Fitting a helical minibinder to a double-stranded beta-helix protein

An exposed beta sheet poses an awkward chemical problem, since its backbone hydrogen bonds are largely taken and a partner must rely on side chains. The site here, on a double-stranded beta-helix related protein from Oenococcus oeni, mixes greasy residues with charged ones, and a 65-residue minibinder has to suit both. All the structures and binding effects that follow are computed, not measured.

The target, possibly one domain of the full protein: MISRKKDRKIIYRQDSAHTVQDILTPDFMRTHIKLLMMDLKPHSVTTKSYYVHEDKEELAVVMSGTTQVEMNAKEYSLQEGDVVRIPPYVKHRFLNRSNLIAHVLFVLTPKI

The starting binder: MARLERRKRKALREMMKMLKRNLRKQNKGKLSQQQFQQAEQQLYPIAKWLLDIAFDVYRRRMAQQ

Co-folded model of the target and the binder:
Amino acid sequence: MISRKKDRKIIYRQDSAHTVQDILTPDFMRTHIKLLMMDLKPHSVTTKSYYVHEDKEELAVVMSGTTQVEMNAKEYSLQEGDVVRIPPYVKHRFLNRSNLIAHVLFVLTPKI
Amino acid sequence: MARLERRKRKALREMMKMLKRNLRKQNKGKLSQQQFQQAEQQLYPIAKWLLDIAFDVYRRRMAQQ
């Protein structure tokens, strides 16, 4: 399998608190898995409400910096190198209470 | 370099757990142990390849600072 740089589709989204870059898999894998790289600004949160993924799993890999994840009204602090699993139907959001930008890799599965 | 490779290996283990859970769900637990092991062996190189790409993208972004 070859993933050429020109064949990778990078979708860039930005808002006031964070920037998300899609690290797209080749087209044949796109319906099975999605990879995203997030930059989360200091003292920010991904959303004022909560995300919920119906029938999807999510992994978050802290690439650098620190972040917090709030799941079902509980907050967990994640350090560089930590991996957390967010099960389907779990309300969650990410926060960055530090003074450093946090880089987080997300791996999501599709709906079953 | 060593920290990033260790991080990638940890991410790969967790990703494989996630993919195995999905495999069991999609087959409603009907796979034999042998069929499951075979499917897992086929998924591993794909998962590794995807994470190699993601970590390479991250590495390049950090090098451009």

The binder lays two helices across the site. Each trial alters the running best, initially this starting design.

Trial 1 is A11K, in the first helix, and by the model's reckoning it binds far more weakly than the running best. The binder's Ala11 only grazes the target's Val61, and with lysine the complex cannot be placed reliably. I suspect this greasy spot offers nothing to offset burying a charge.

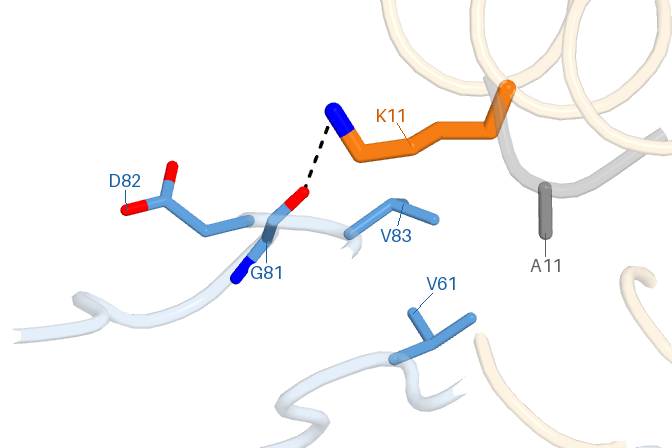
A11K, with the old side chain in gray, the new one in orange and the target's Val61, Gly81, Asp82 and Val83 in blue. Only one of the repeated predictions is pictured each time, with dashes for its possible hydrogen bonds; the description keeps to bonds found in a majority of the models.

In trial 2, the prediction for R61K, in the second helix, is no real change. The binder's Arg61 hydrogen-bonds to the target's Gln21 and forms a salt bridge with its Asp39. Lysine keeps only the bridge, which may be the part that matters. The binder's Arg60 also comes near a like charge, the target's Lys5.

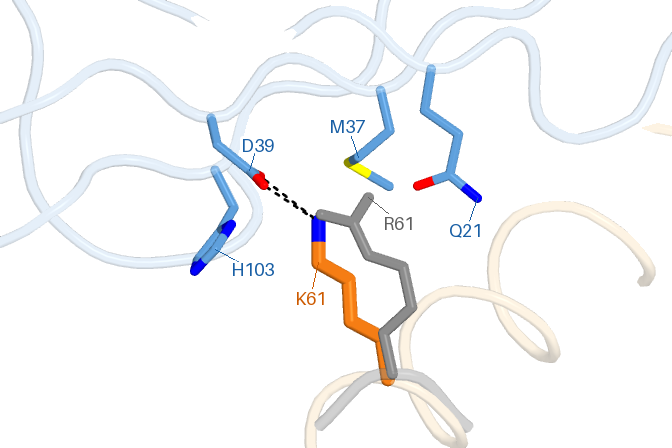
R61K with the target's Gln21, Met37, Asp39 and His103.

Trial 3 makes the swap I53V, which, from what the model says, likely has no effect on binding. Both side chains rest against the target's Arg8, so isoleucine's extra carbon seems dispensable.

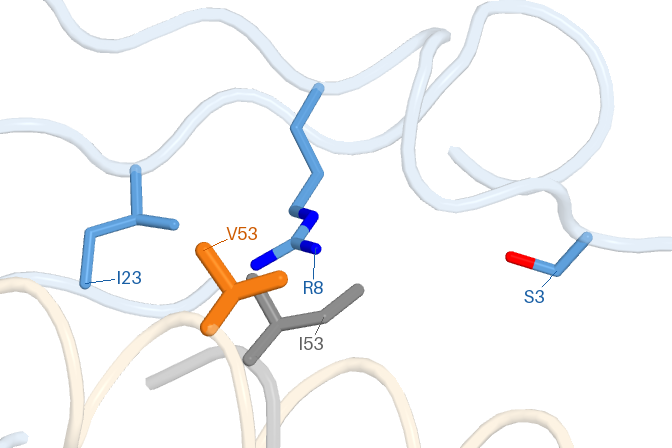
I53V with the target's Ser3, Arg8 and Ile23.

Trial 4 is Y58L, and I read the prediction as a loss for binding. The binder's Tyr58 lies against the target's Met63 and His103 and hydrogen-bonds to its Ser64. The variant has no dependable docked structure, but leucine lacks both the flat ring and the hydroxyl, and either could be missed.

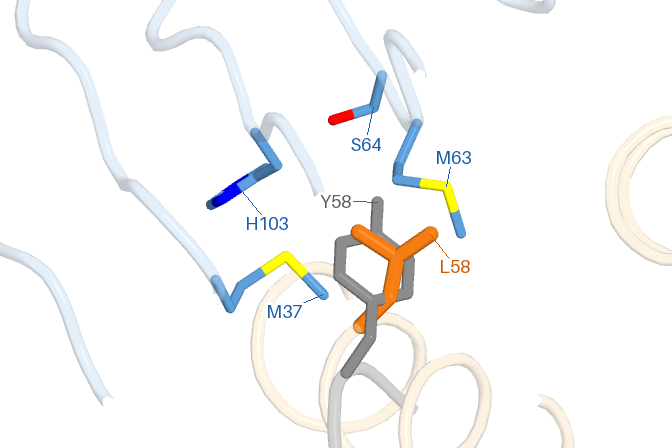
Y58L with the target's Met37, Met63, Ser64 and His103.

Trial 5, N22H, is probably neutral in the model. The binder's Asn22 just brushes the target's Thr109 and Ile112. Histidine hydrogen-bonds to Thr109 and settles against it, Pro110 and Ile112, yet these added contacts bring no evident return.

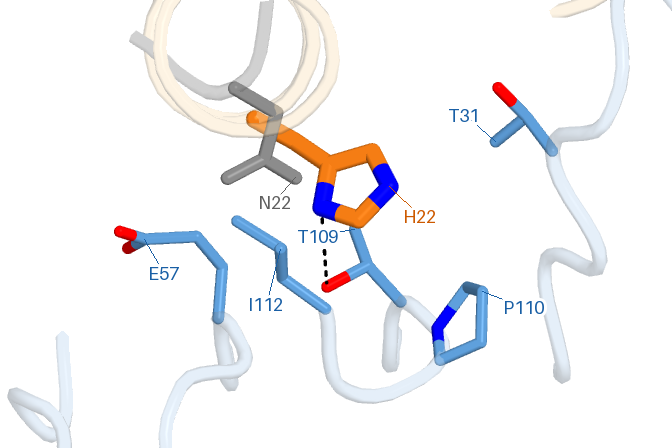
N22H with the target's Thr31, Glu57, Thr109, Pro110 and Ile112.

Trial 6 combines N22Q, K25A and W49M, and the variant loses predicted affinity. The binder's Asn22 and Lys25 only skim the target's loops around Ile112, whereas its Trp49 covers the target's N-terminal residues and Pro26. Losing that broad ring is a plausible cause, but the binding mode is uncertain and the swaps cannot be separated.

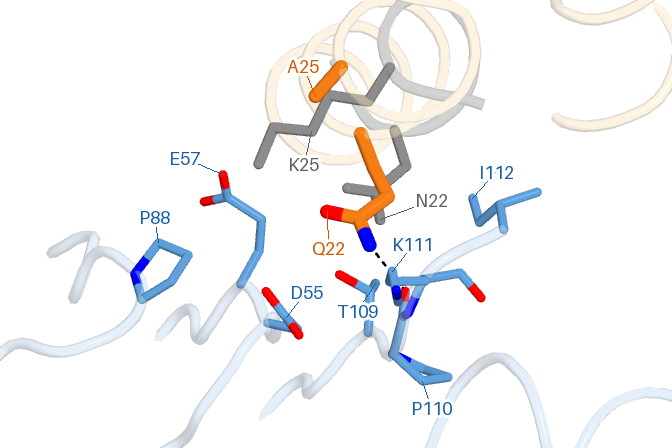
N22Q and K25A with the target's Asp55, Pro88, Thr109 and Ile112.

Trial 7 brings E14D, L51I and I53L, and the model makes this a far weaker binder, with no trustworthy placement. The binder's Glu14 lies across the target's Leu59 and Val83, while binder Leu51 grazes target Leu105 and binder Ile53 meets target Arg8. Aspartate shortens the reach and favors helices less, though any of the swaps could be responsible.

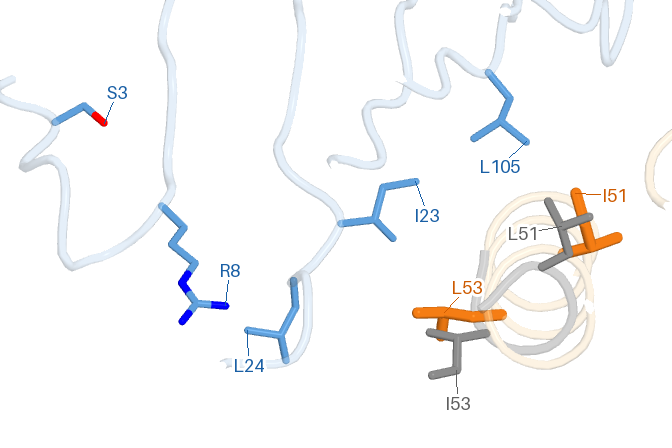
I53L and L51I with the target's Arg8, Ile23, Leu24 and Leu105.

For trial 8, with M18R, R21W and Y58I, the computed verdict is a large loss. The binder's Met18 nestles among the target's Glu57, Leu59, Val107 and Thr109, and its Arg21 pairs with that same glutamate. The swaps put a charge at a largely greasy spot, remove a salt bridge and take away the tyrosine ring. No convincing complex emerges to apportion the damage.

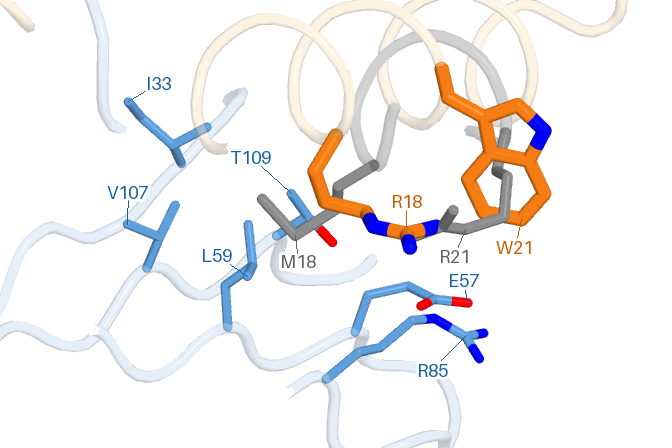
M18R and R21W with the target's Glu57, Leu59, Arg85 and Val107.

Trial 9 uses M18N, R21K and Y58S, which the model says likely diminish binding greatly. Lysine preserves the charge facing the target's Glu57, but the binder's Met18 and Tyr58 both become small and polar. The docking is unresolved, and lost hydrophobic surface is my guess at the reason.

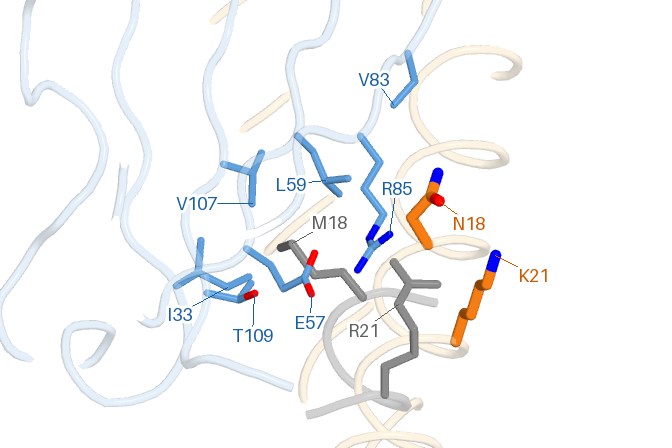
M18N and R21K with the target's Glu57, Leu59, Arg85 and Val107.

Trial 10 is M18Q alone, and as I see the prediction, it is a heavy loss, with no settled binding mode. Glutamine is about as long as methionine, so the target's Leu59 and Val107 appear to need a nonpolar partner. This could also account for the outcomes of trials 8 and 9.

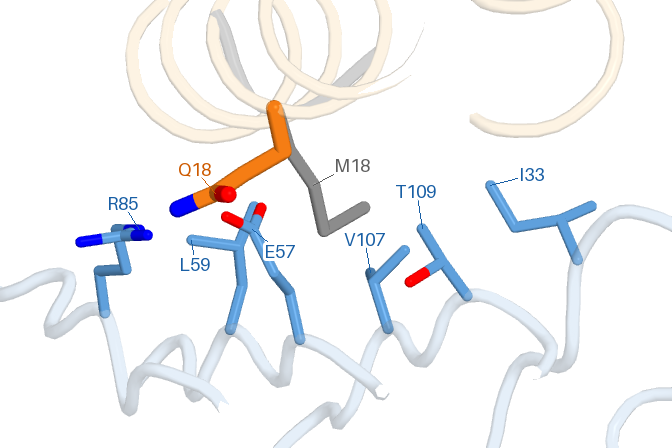
M18Q, laid onto the earlier design's pose, with the target's Glu57, Leu59, Val107 and Thr109.

Trial 11, R61L, probably gives a worse binder in the model. Leucine can offer neither the hydrogen bond to the target's Gln21 nor the bridge to its Asp39, and the fit becomes uncertain. Since lysine is tolerated, I infer that positive charge is what counts.

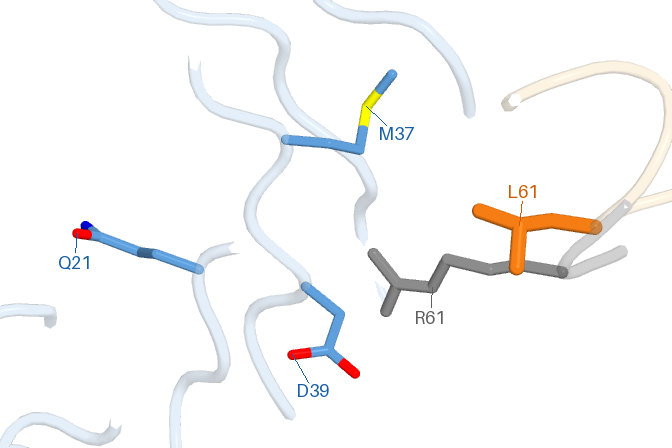
R61L with the target's Gln21, Met37 and Asp39.

In trial 12, the L50I variant loses a great deal of predicted affinity. The binder's Leu50 sits against the target's Thr25, and its isomer yields no reliable complex. Isoleucine branches right beside the backbone, which may crowd the interface or strain the helix.

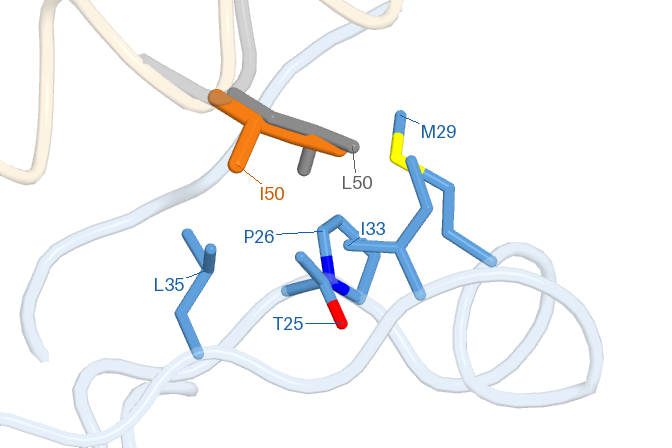
L50I with the target's Thr25, Pro26, Met29, Ile33 and Leu35.

Trial 13 joins R3T, K25R and A54M, and the model reckons the result a weaker binder. The binder's Arg3 has no steady partner and its Lys25 is peripheral, but its Ala54 sits directly against the target's Leu105. Methionine may be too large there, though the swaps are confounded and the geometry is doubtful.

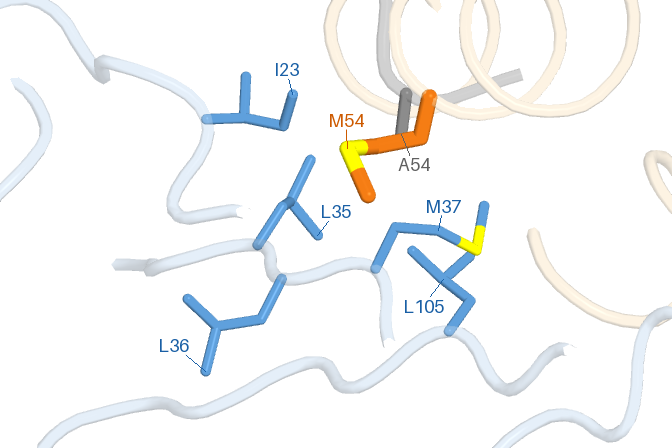
A54M with the target's Ile23, Leu35, Met37 and Leu105.

The computed call for L50M, trial 14, is no change. Methionine trades leucine's contact with the target's Thr25 for its Leu24, Met29, Ile33 and Leu35. That fits the idea that this position accepts hydrophobic side chains without a branch next to the backbone.

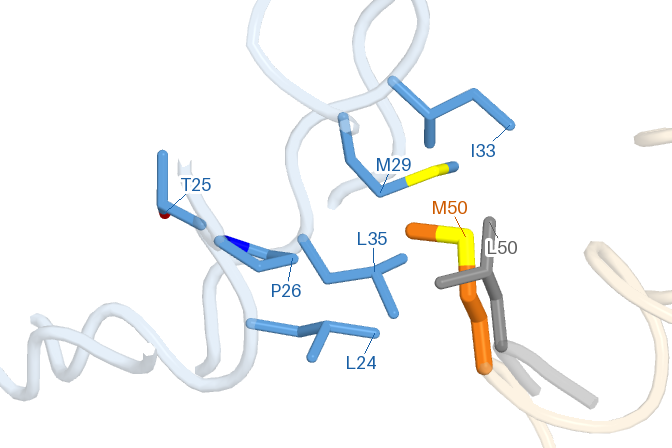
L50M with the target's Leu24, Thr25, Met29, Ile33 and Leu35.

Trial 15 groups M18N, W49L and Y58I, and going by the model, binding likely falls sharply. The binder gives up the methionine against the target's Leu59 and Val107, along with the rings against its Pro26 and His103. The complex is poorly defined, and trials 4 and 10 already suggest ample cause.

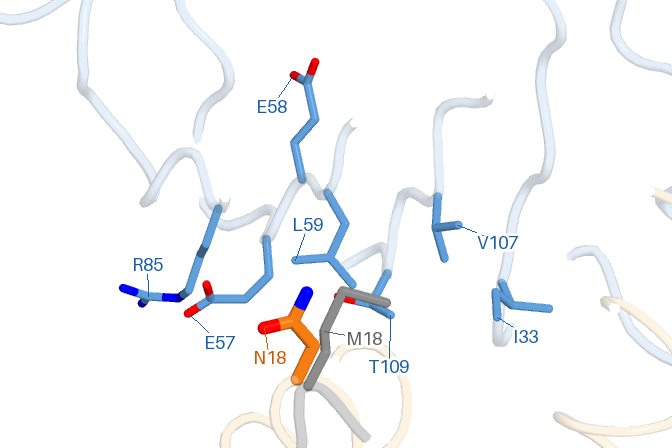
M18N with the target's Glu57, Leu59, Val107 and Thr109.

Trial 16 groups A11L, N22R and V57Y, and I read the prediction as a large gain. The binder's Leu11 now rests on the target's Val61, which alanine only grazed. Its Arg22 reaches beyond asparagine's light contacts to form salt bridges with the target's Asp55 and Glu57 and a hydrogen bond to the Asp55 backbone.

On the second helix, the binder's Val57 touched the target's Ile23. Tyrosine instead spreads over the target's Ile11, Asp22, Leu24 and Met37, hydrogen-bonding to its Arg13 and Asp22. The binder's Arg61 also gains a bridge to that aspartate. Each swap makes chemical sense, but none is isolated, so they share the credit and all pass into the new running best.

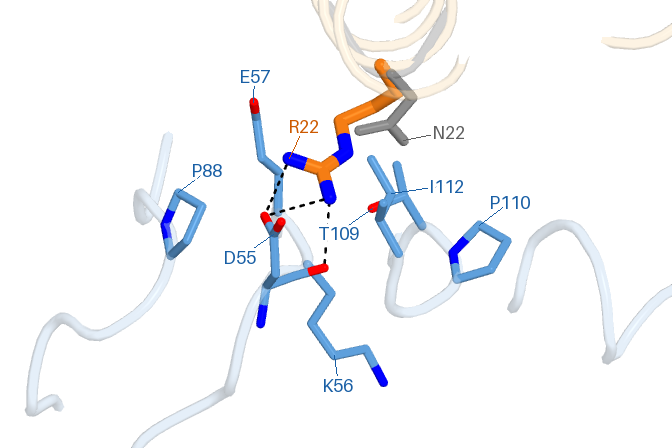
N22R with the target's Asp55, Lys56, Glu57, Thr109 and Ile112.

Trial 17 adds L4K, K10L and I53F, probably making a worse binder according to the model. The binder's Lys10 hydrogen-bonds to the backbone of the target's Gly81 and leans on its Val83, and leucine does neither. Binder position 4 loses a slight contact with target Met63, while binder Phe53 shifts from target Arg8 to Ile10 and Leu24. The binder's Arg3 also loses a salt bridge to the target's Glu80. A loosened start to the first helix may outweigh the new contacts, and the swaps are dropped.

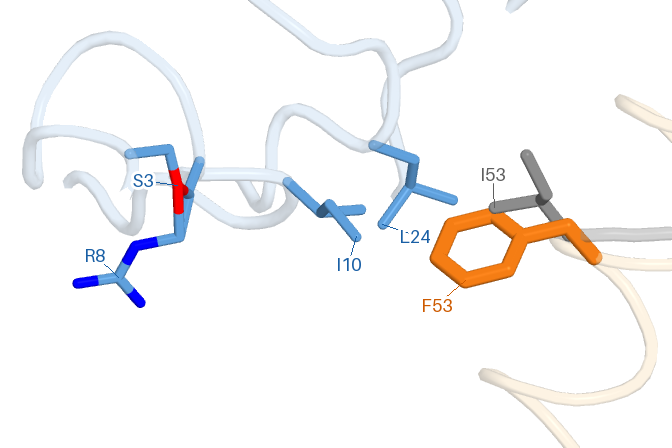
I53F with the target's Ser3, Arg8, Ile10 and Leu24.

In trial 18, the R7I variant gains predicted affinity and becomes the running best. The binder's Arg7 lies along the target's Val61, Met63 and Gly81, bonding to the Met63 backbone and pairing with Glu80. Isoleucine touches only Gly81, but the binder's Arg3 takes over the backbone hydrogen bond. Farther off, the binder's Arg22 gains a bond to the target's Pro110 backbone and loses its bridge to Glu57. Perhaps neighboring arginines were competing, but the contacts do not clearly explain the gain.

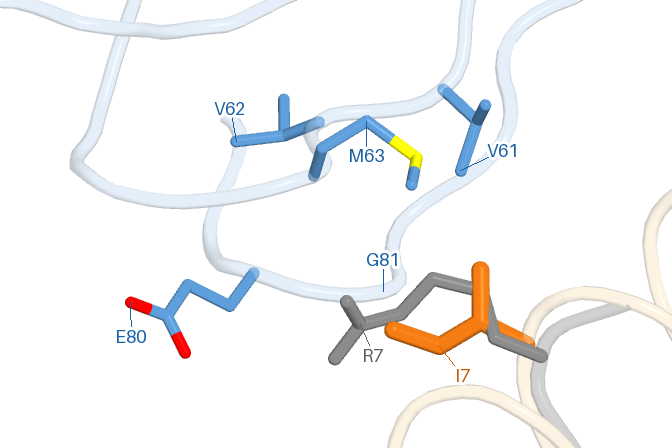
R7I with the target's Val61, Met63, Glu80 and Gly81.

Trial 19 combines A39G, Q42R and R61K, and the model rates it about as good as the running best, which stays. Binder positions 39 and 42 make no steady target contact before or after. The binder's Lys61 gives up the bridge to the target's Asp22 but keeps Asp39, echoing trial 2.

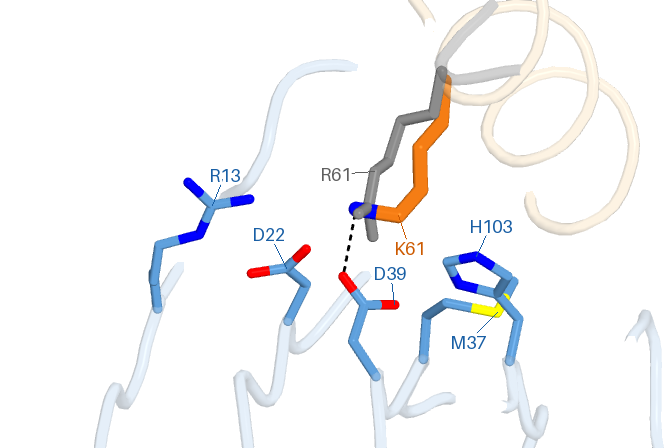
R61K with the target's Arg13, Asp22, Met37, Asp39 and His103.

The overall best carries R7I, A11L, N22R and V57Y. It has a confidently modelled interface and is predicted to bind far better than the start.

Its sequence: MARLERIKRKLLREMMKMLKRRLRKQNKGKLSQQQFQQAEQQLYPIAKWLLDIAFDYYRRRMAQQ

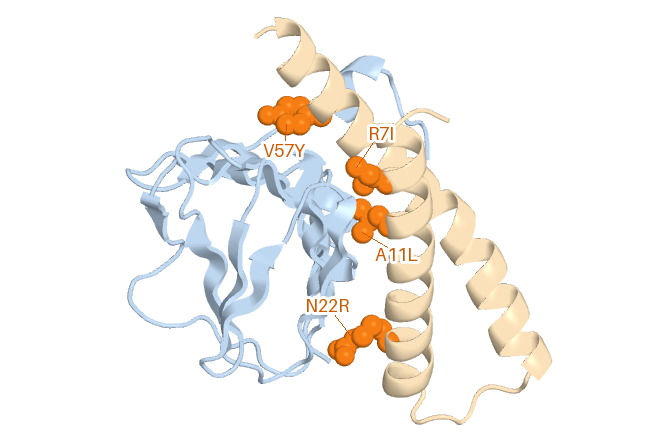
The final complex, with the target in pale blue, the binder in pale orange and side chains that differ from the start as orange spheres.

For this target, the predictions favor a hydrophobic center with charged partners around it. On the binder's first helix, that means Met18 against the target's Leu59 and Val107, and isoleucine over arginine at position 7. On the second, it means Tyr58 against the target's Met63 and His103, leucine or methionine at 50, and arginine or lysine at 61 facing the target's Asp39. Binder Leu11, Arg22 and Tyr57 are favored as a set, meeting the target's Val61, its acidic Asp55 loop and the strand around its Asp22, respectively.

The predictions argue against lysine at binder position 11, a polar residue at 18, isoleucine at 50, and leucine at 58 or 61. More tentatively, since they change only alongside other swaps, they favor leaving the binder's Lys10, Glu14 and Ala54 alone.